Substitutions in a minibinder against an ESAT-6-like protein

The target was an ESAT-6-like protein from unclassified Oribacterium, possibly a single domain of it.

Target sequence: MSMFRVNASTLRSQAEQLSTLNESFKTQISNLNDKENALSNMWEGEARNAFHNAFQADKAQFDVFYQGIKNFITTLENDAAEYEKAEAQNLSTAQTRKA

Starting binder: DLIDLLKKAKKILKELKELLKDDEDFKEDIKELIKRYRRIIRAVKRMVKQFDKFEKALENGGDDDDEVDEAFEEFEEFIKEIKKKKR

A model of the two together, with the target as the first chain:
Amino acid sequence: MSMFRVNASTLRSQAEQLSTLNESFKTQISNLNDKENALSNMWEGEARNAFHNAFQADKAQFDVFYQGIKNFITTLENDAAEYEKAEAQNLSTAQTRKA
Amino acid sequence: DLIDLLKKAKKILKELKELLKDDEDFKEDIKELIKRYRRIIRAVKRMVKQFDKFEKALENGGDDDDEVDEAFEEFEEFIKEIKKKKR
Repeated sequence: MSMFRVNASTLRSQAEQLSTLNESFKTQISNLNDKENALSNMWEGEARNAFHNAFQADKAQFDVFYQGIKNFITTLENDAAEYEKAEAQNLSTAQTRKA
Repeated sequence: DLIDLLKKAKKILKELKELLKDDEDFKEDIKELIKRYRRIIRAVKRMVKQFDKFEKALENGGDDDDEVDEAFEEFEEFIKEIKKKKR
């Protein structure tokens, strides 16, 4: 019952937008990680060590976060697909009854 | 811009929270993800501030190697990219 009240097109649209943003996030974090490692290897000192250690801690959090969002997007996409299947079956049933 | 990306994603989650607020399974997941986005946004802001401190340390610390200056310019350009993409 409640599945028919949720717009599948809206769910899919928002899942797609979130996926695009999450993949851009992953790409930008990966690029930043590569550059931070290169910089960290070129310099030594207390400021460099502090920055590198803080960044690596944040990088670990970014990786966990990326996967969590990706898993949530998969759940949204699955729900949207179920709503679309139910809508298609209902339309087919209605067309058969009218005939 | 990384911060803008994260803010946009958080906005989408808030919209989903309203859309699905009667769904107990999604309600808990969305609340957790919004909290994680807030944490990640704080981490990115802290990272940017640490990079600014790094830039000042190089400027003041008597770093005298052209290789350092080149690597610093590359990282500075990358940080500008993640801070601001609207042109």

All structures and effects described here are predictions from a model, and none was measured experimentally.

Mutant 1. R36K+Y37G seemed to diminish predicted affinity sharply. In the binder's second helix, R36 and Y37 had both rested on target F65, with Y37 also reaching target I69. The mutant could not be placed reliably on the target. Glycine removes the aromatic ring and tends to destabilize helices, but either substitution could have been responsible. The starting binder remained the template.

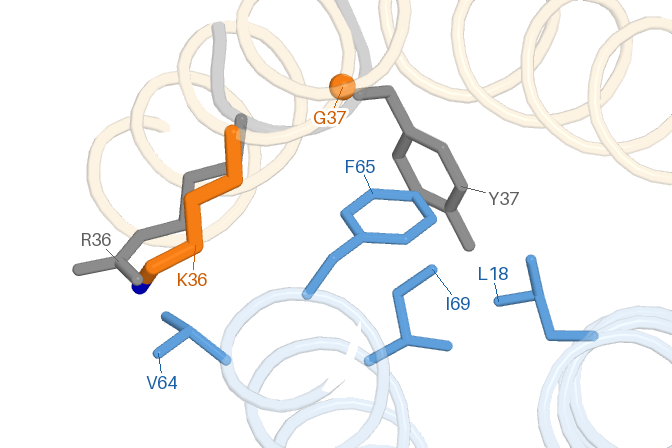
R36K+Y37G near target F65 and I69, with old side chains in gray, new ones in orange and target residues in blue. Here and below, any dashes link polar atoms that lie close in one sampled model; the text counts only contacts that most of the models share.

Mutant 2. According to the prediction, R36V made the binder much worse at holding the target. No convincing complex formed, and here the loss could be assigned to position 36 alone. Arginine's long side chain can lie along a ring such as target F65, whereas short, branched valine probably lacked the reach and suited the helix less well.

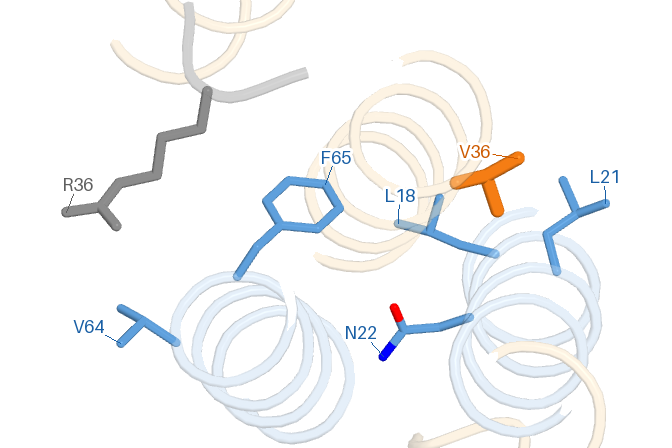
R36V laid onto the template's pose, near target L21, V64 and F65.

Mutant 3. Against the template, the I82Q variant won on predicted affinity. I82, in the binder's third helix, had only grazed target L32, and glutamine made no lasting target contact. The contacts did not explain the gain, although a polar residue may suit a position so little buried by the target. This mutant became the template.

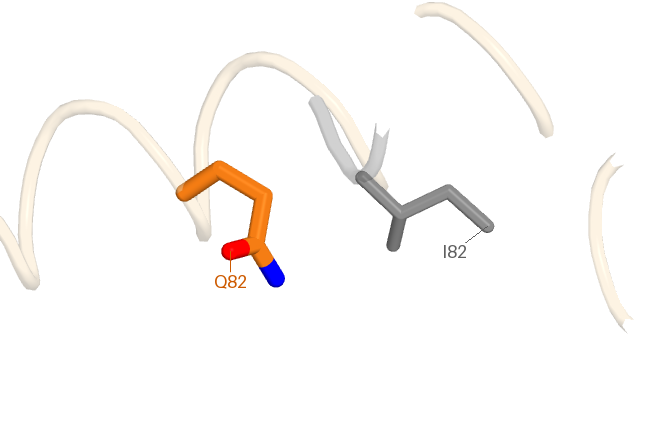
I82Q with the old binder laid onto the new pose and no target residue close enough to be drawn.

Mutant 4. F51E+D69V appeared to weaken modelled binding greatly. Binder F51, in the second helix, had packed against target L32, K35, E36 and F51, of which glutamate retained only L32. Binder position 69 stayed off the interface. Elsewhere, binder R46 gained a salt bridge to target D58, but binder F26 lost target F72 and L76. Replacing a well-packed ring with a charge was the likelier cause, though it was not tested alone.

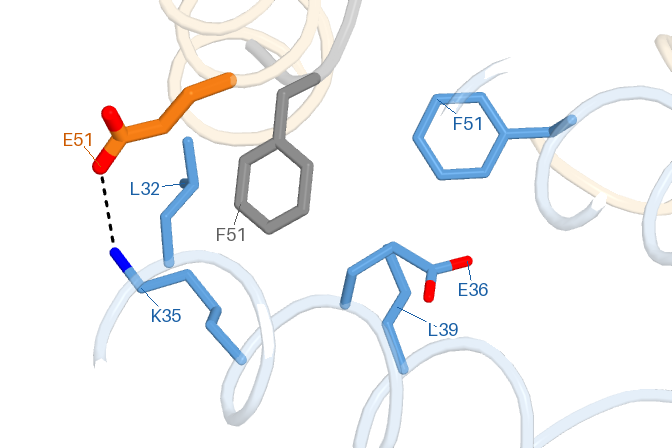
F51E among target L32, K35, E36, L39 and F51.

Mutant 5. L16E was predicted to leave the binder far less able to hold the target. L16, in the first helix, had packed against target Q14 and L76. The mutant adopted a different pose, in which glutamate formed a salt bridge with target R5 but lay near the like charge of target D79. The new ion pair apparently could not make up for the lost nonpolar packing.

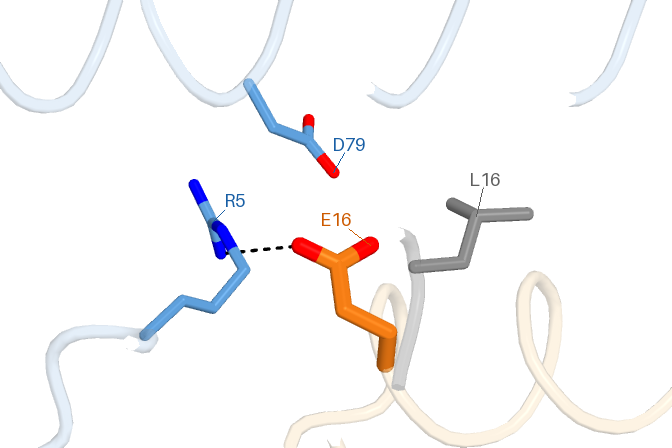
L16E near target R5 and D79, with the old binder laid onto the new pose.

Mutant 6. The R36K+E55I variant lost heavily to the template on predicted affinity. Lysine still lay against target F65, and binder position 55, in the second helix, brushed target K35 both before and after. Only binder V68's packing on target W43 disappeared, which hardly explained so large a drop. Lysine may be a poor substitute for arginine's flat guanidinium group, or losing the acid near target K35 may have mattered.

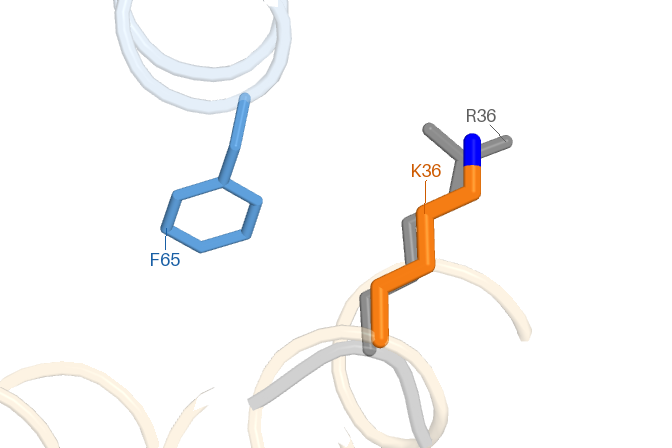
R36K beside target F65.

Mutant 7. K8R+E55P seemed to reduce computed affinity severely. Binder K8, in the first helix, had leaned on target L21, while E55 had scarcely met target K35. The mutant had no dependable pose. Arginine preserves lysine's charge and long stem, so suspicion fell mainly on proline, which interrupts a helix's backbone hydrogen bonds.

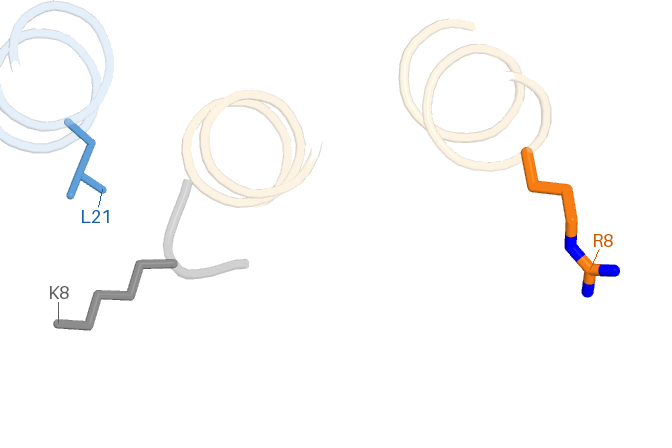
K8R laid onto the template's pose, beside target L21.

Mutant 8. In the prediction, A9F+R36L made the binder much poorer at holding the target. Binder A9 had sat against target L21 and R36 against target F65, and the mutant found no trustworthy placement. Phenylalanine may have crowded a space fitted to alanine, but mutant 2 had shown that replacing R36 could be this costly by itself.

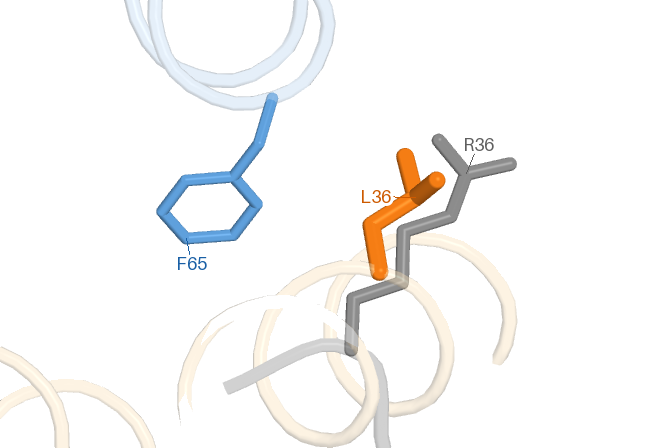
R36L laid onto the template's pose, beside target F65.

Mutant 9. Against the template, Y37A+E55T lost by a wide margin on modelled affinity. Again, the complex was too uncertain to read. Alanine could hardly cover target F65 and I69 as tyrosine had. Because it favors helices, this result suggested a need for the ring itself, although threonine at the marginal binder position 55 may also have contributed.

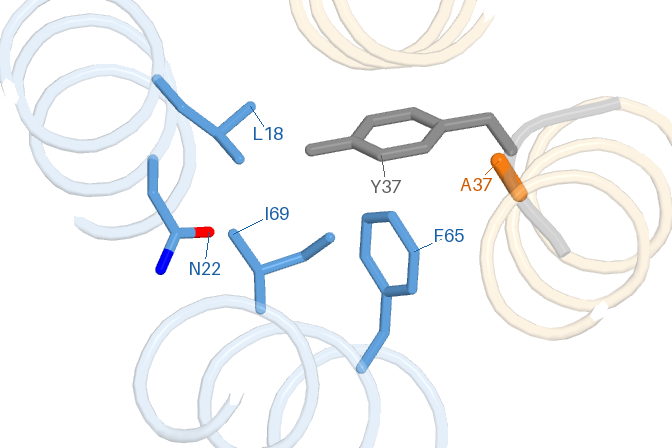
Y37A near target L18, N22, F65 and I69.

Mutant 10. L33Q+L58F seemed to enhance predicted affinity. Both lay in the binder's second helix. Glutamine kept leucine's contact with target F72 but gave up I69. At position 58, leucine had only skimmed target L39 and W43, whereas phenylalanine packed against W43. Binder D29, I40 and F54 also gained contacts with target F72, Q61 and R48, respectively. Aromatic packing offered one explanation, but neither substitution was isolated. Both entered the template.

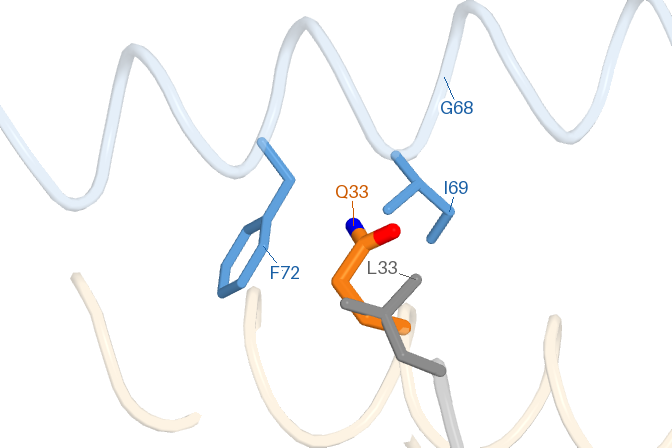
L33Q near target G68, I69 and F72.

Mutant 11. According to the prediction, D29T+F54L made the binder no better or worse at holding the target. In the second helix, threonine touched target F72 as aspartate had. Leucine kept target W43, A47 and F51 while losing L39 and R48. Binder A43 gained target F62, and binder F26 lost target D79. A smaller hydrophobic residue seemed adequate at position 54, but the template was kept.

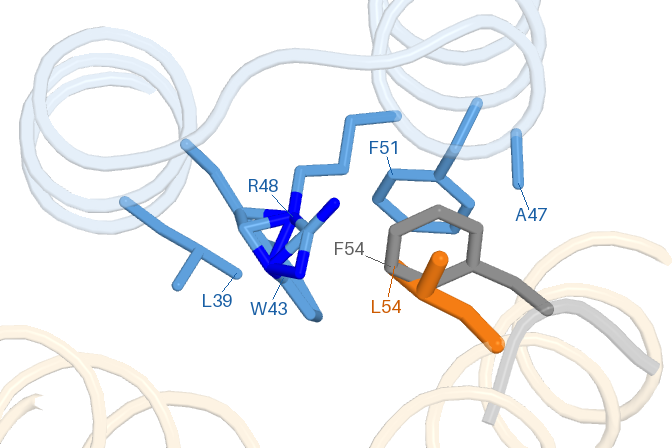
F54L among target L39, W43, A47, R48 and F51.

Mutant 12. The A9M+E67N variant fell far behind the template on predicted affinity. Methionine reached beyond target L21 to L18, N22, F65 and I69, while binder position 67 lost a faint contact with target M42. Despite a few gains elsewhere, binder L6 and R36 lost target F65, and binder L13 lost target L18. Methionine may have displaced its neighbors, which would fit with mutant 8, though neither enlargement of A9 was tested alone.

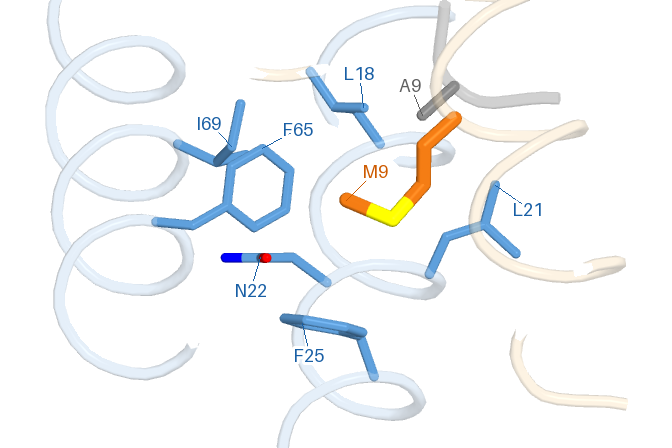
A9M among target L18, L21, N22, F25, F65 and I69.

Mutant 13. L19F+Y37K appeared to lower computed affinity drastically. Binder L19, in the first helix, had made only glancing contact with target V6, T10, L11 and Q14. No reliable pose emerged. Lysine would bring a charge to nonpolar target F65 and I69, and the earlier Y37 mutants made it the stronger suspect, without clearing L19F.

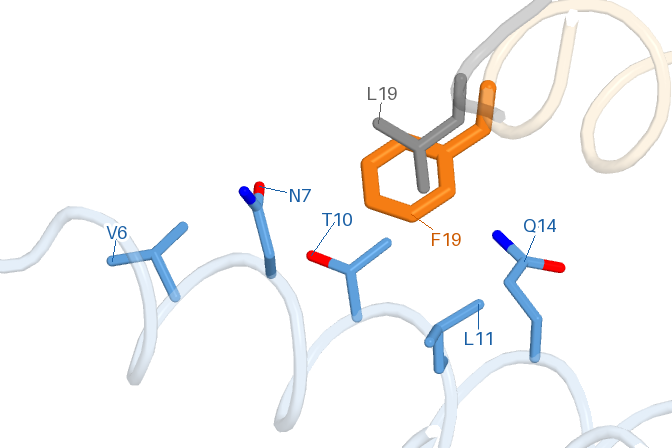
L19F near target V6, T10, L11 and Q14.

Mutant 14. The model had D1Y+F26M holding the target much less well. At the binder's N terminus, tyrosine packed against target Q28, which aspartate had merely brushed. In the second helix, methionine kept phenylalanine's contacts with target F72, T75, L76 and D79, and binder A43 gained target F62. These contacts did not explain the decline, though flexible methionine may fill the site less well than a rigid ring.

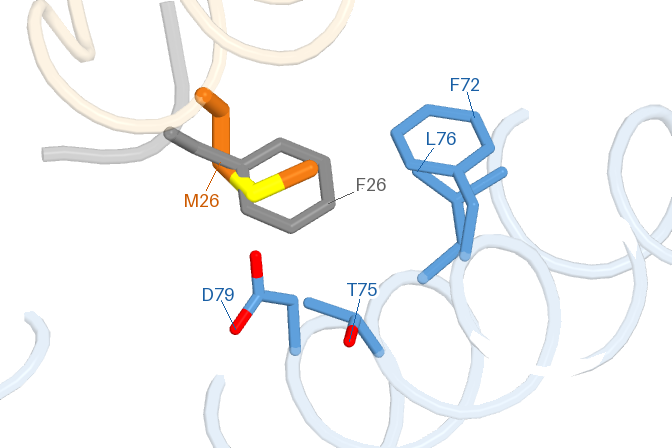
F26M against target F72, T75, L76 and D79.

Mutant 15. Against the template, the F58L+E67Q variant tied on predicted affinity. The restored leucine packed on target W43, glutamine lost E67's slight contact with target M42, and binder I40 lost target Q61. A ring at position 58 thus seemed dispensable, which cast doubt on aromatic packing as the source of mutant 10's gain. The template did not change.

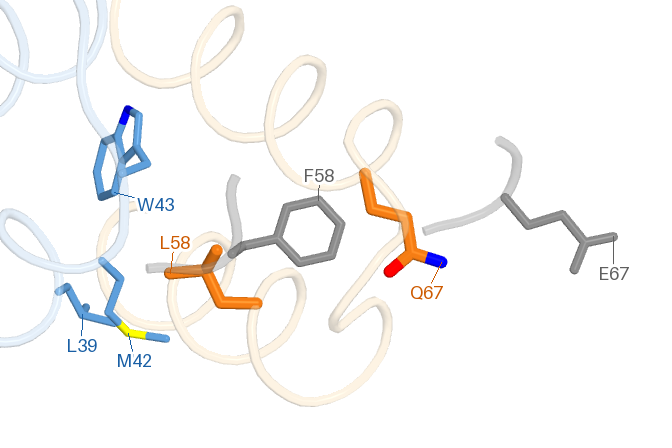
F58L+E67Q near target L39, M42 and W43, with the old binder laid onto the new pose.

Mutant 16. D1S+L5T seemed to improve modelled affinity. Serine, like aspartate, stayed at the fringe of target Q28. In the first helix, L5 had packed on target S24, whereas threonine packed on target L21 and F25 and hydrogen-bonded to Q28. Binder F51 gained target L32, K35 and E36, while binder I40, F54 and V68 lost target Q61, R48 and M42, respectively. Threonine's methyl and hydroxyl groups plausibly suited this partly polar site, though serine may have shared the credit. This mutant became the template.

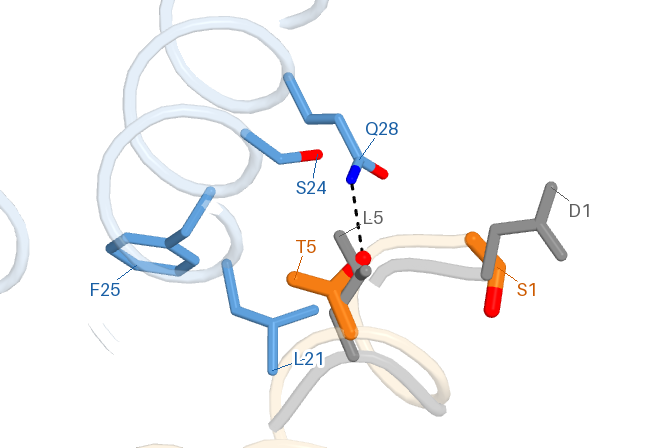
D1S+L5T near target L21, S24, F25 and Q28.

Mutant 17. F75V was predicted to leave the binder's hold on the target about the same. In the third helix, valine kept phenylalanine's contact with target F51 but lost A54, while binder E55 gained a salt bridge to target K35. Either the ring added little or the ion pair offset its loss. The template retained F75.

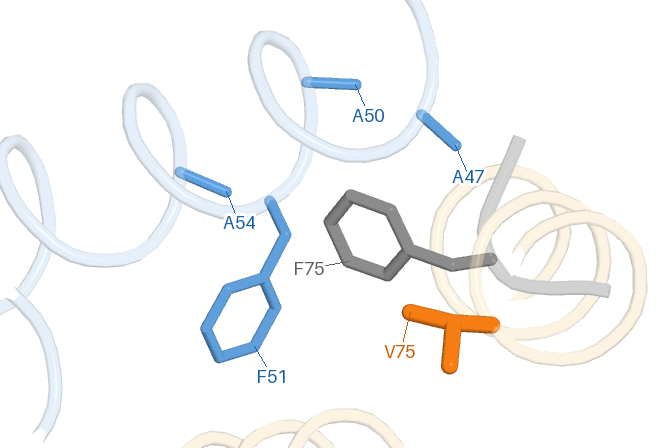
F75V near target A47, A50, F51 and A54.

Mutant 18. The D29T variant drew level with the template on computed affinity. Threonine again replaced aspartate against target F72, and binder L19 and Q50 gained contacts with target V6 and F51, respectively. As mutant 11 had hinted, position 29 did not appear to need a negative charge. The substitution was not adopted.

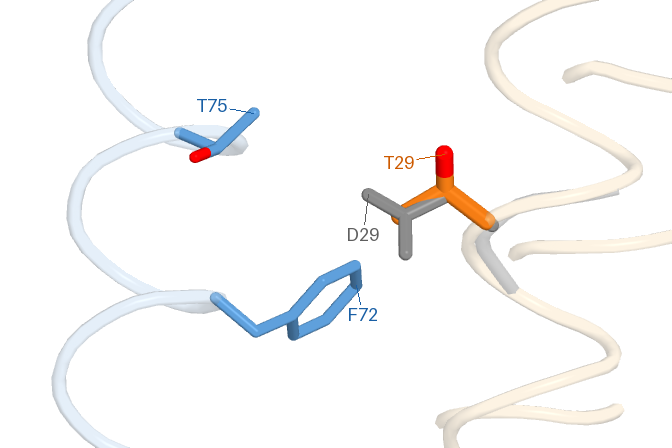
D29T beside target F72 and T75.

The best design overall was mutant 16, carrying D1S+L5T+L33Q+L58F+I82Q. It was predicted to bind far better than the starting binder, with a confidently modelled interface.

Final binder: SLIDTLKKAKKILKELKELLKDDEDFKEDIKEQIKRYRRIIRAVKRMVKQFDKFEKAFENGGDDDDEVDEAFEEFEEFIKEQKKKKR

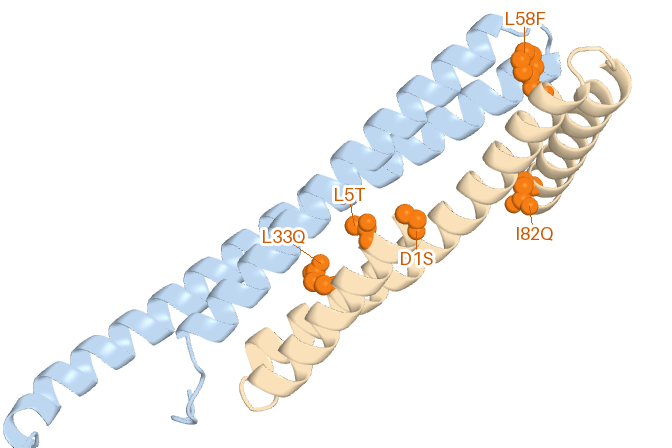
The final complex, with the target in pale blue, the binder in pale orange and the side chains that differ from the start as orange spheres.

The predictions favored a binder that covered the target's long hydrophobic helical face. Single substitutions gave the clearest support to binder R36, with its long side chain on target F65, and nonpolar L16 on target Q14 and L76. Paired substitutions suggested keeping binder A9 small against target L21, and keeping rings at binder Y37 (on target F65 and I69), F26 (on target F72, T75 and L76) and F51 (on target L32, K35, E36 and F51). Binder I40, V44 and M47 packed around target F62 but were never varied.

Smaller hydrophobic residues appeared sufficient at binder positions 54, 58 and 75, near target F51 and W43. Polar residues were favored at binder position 82 and, as members of pairs, at positions 1, 5 and 33, with T5 hydrogen-bonding to target Q28. The predictions argued against charges at binder positions 16, 37 and 51, bulk at position 9, proline or glycine within the second helix, and any of the tested replacements for R36. Every mutant that altered E55 also fared poorly, though always with a second substitution present.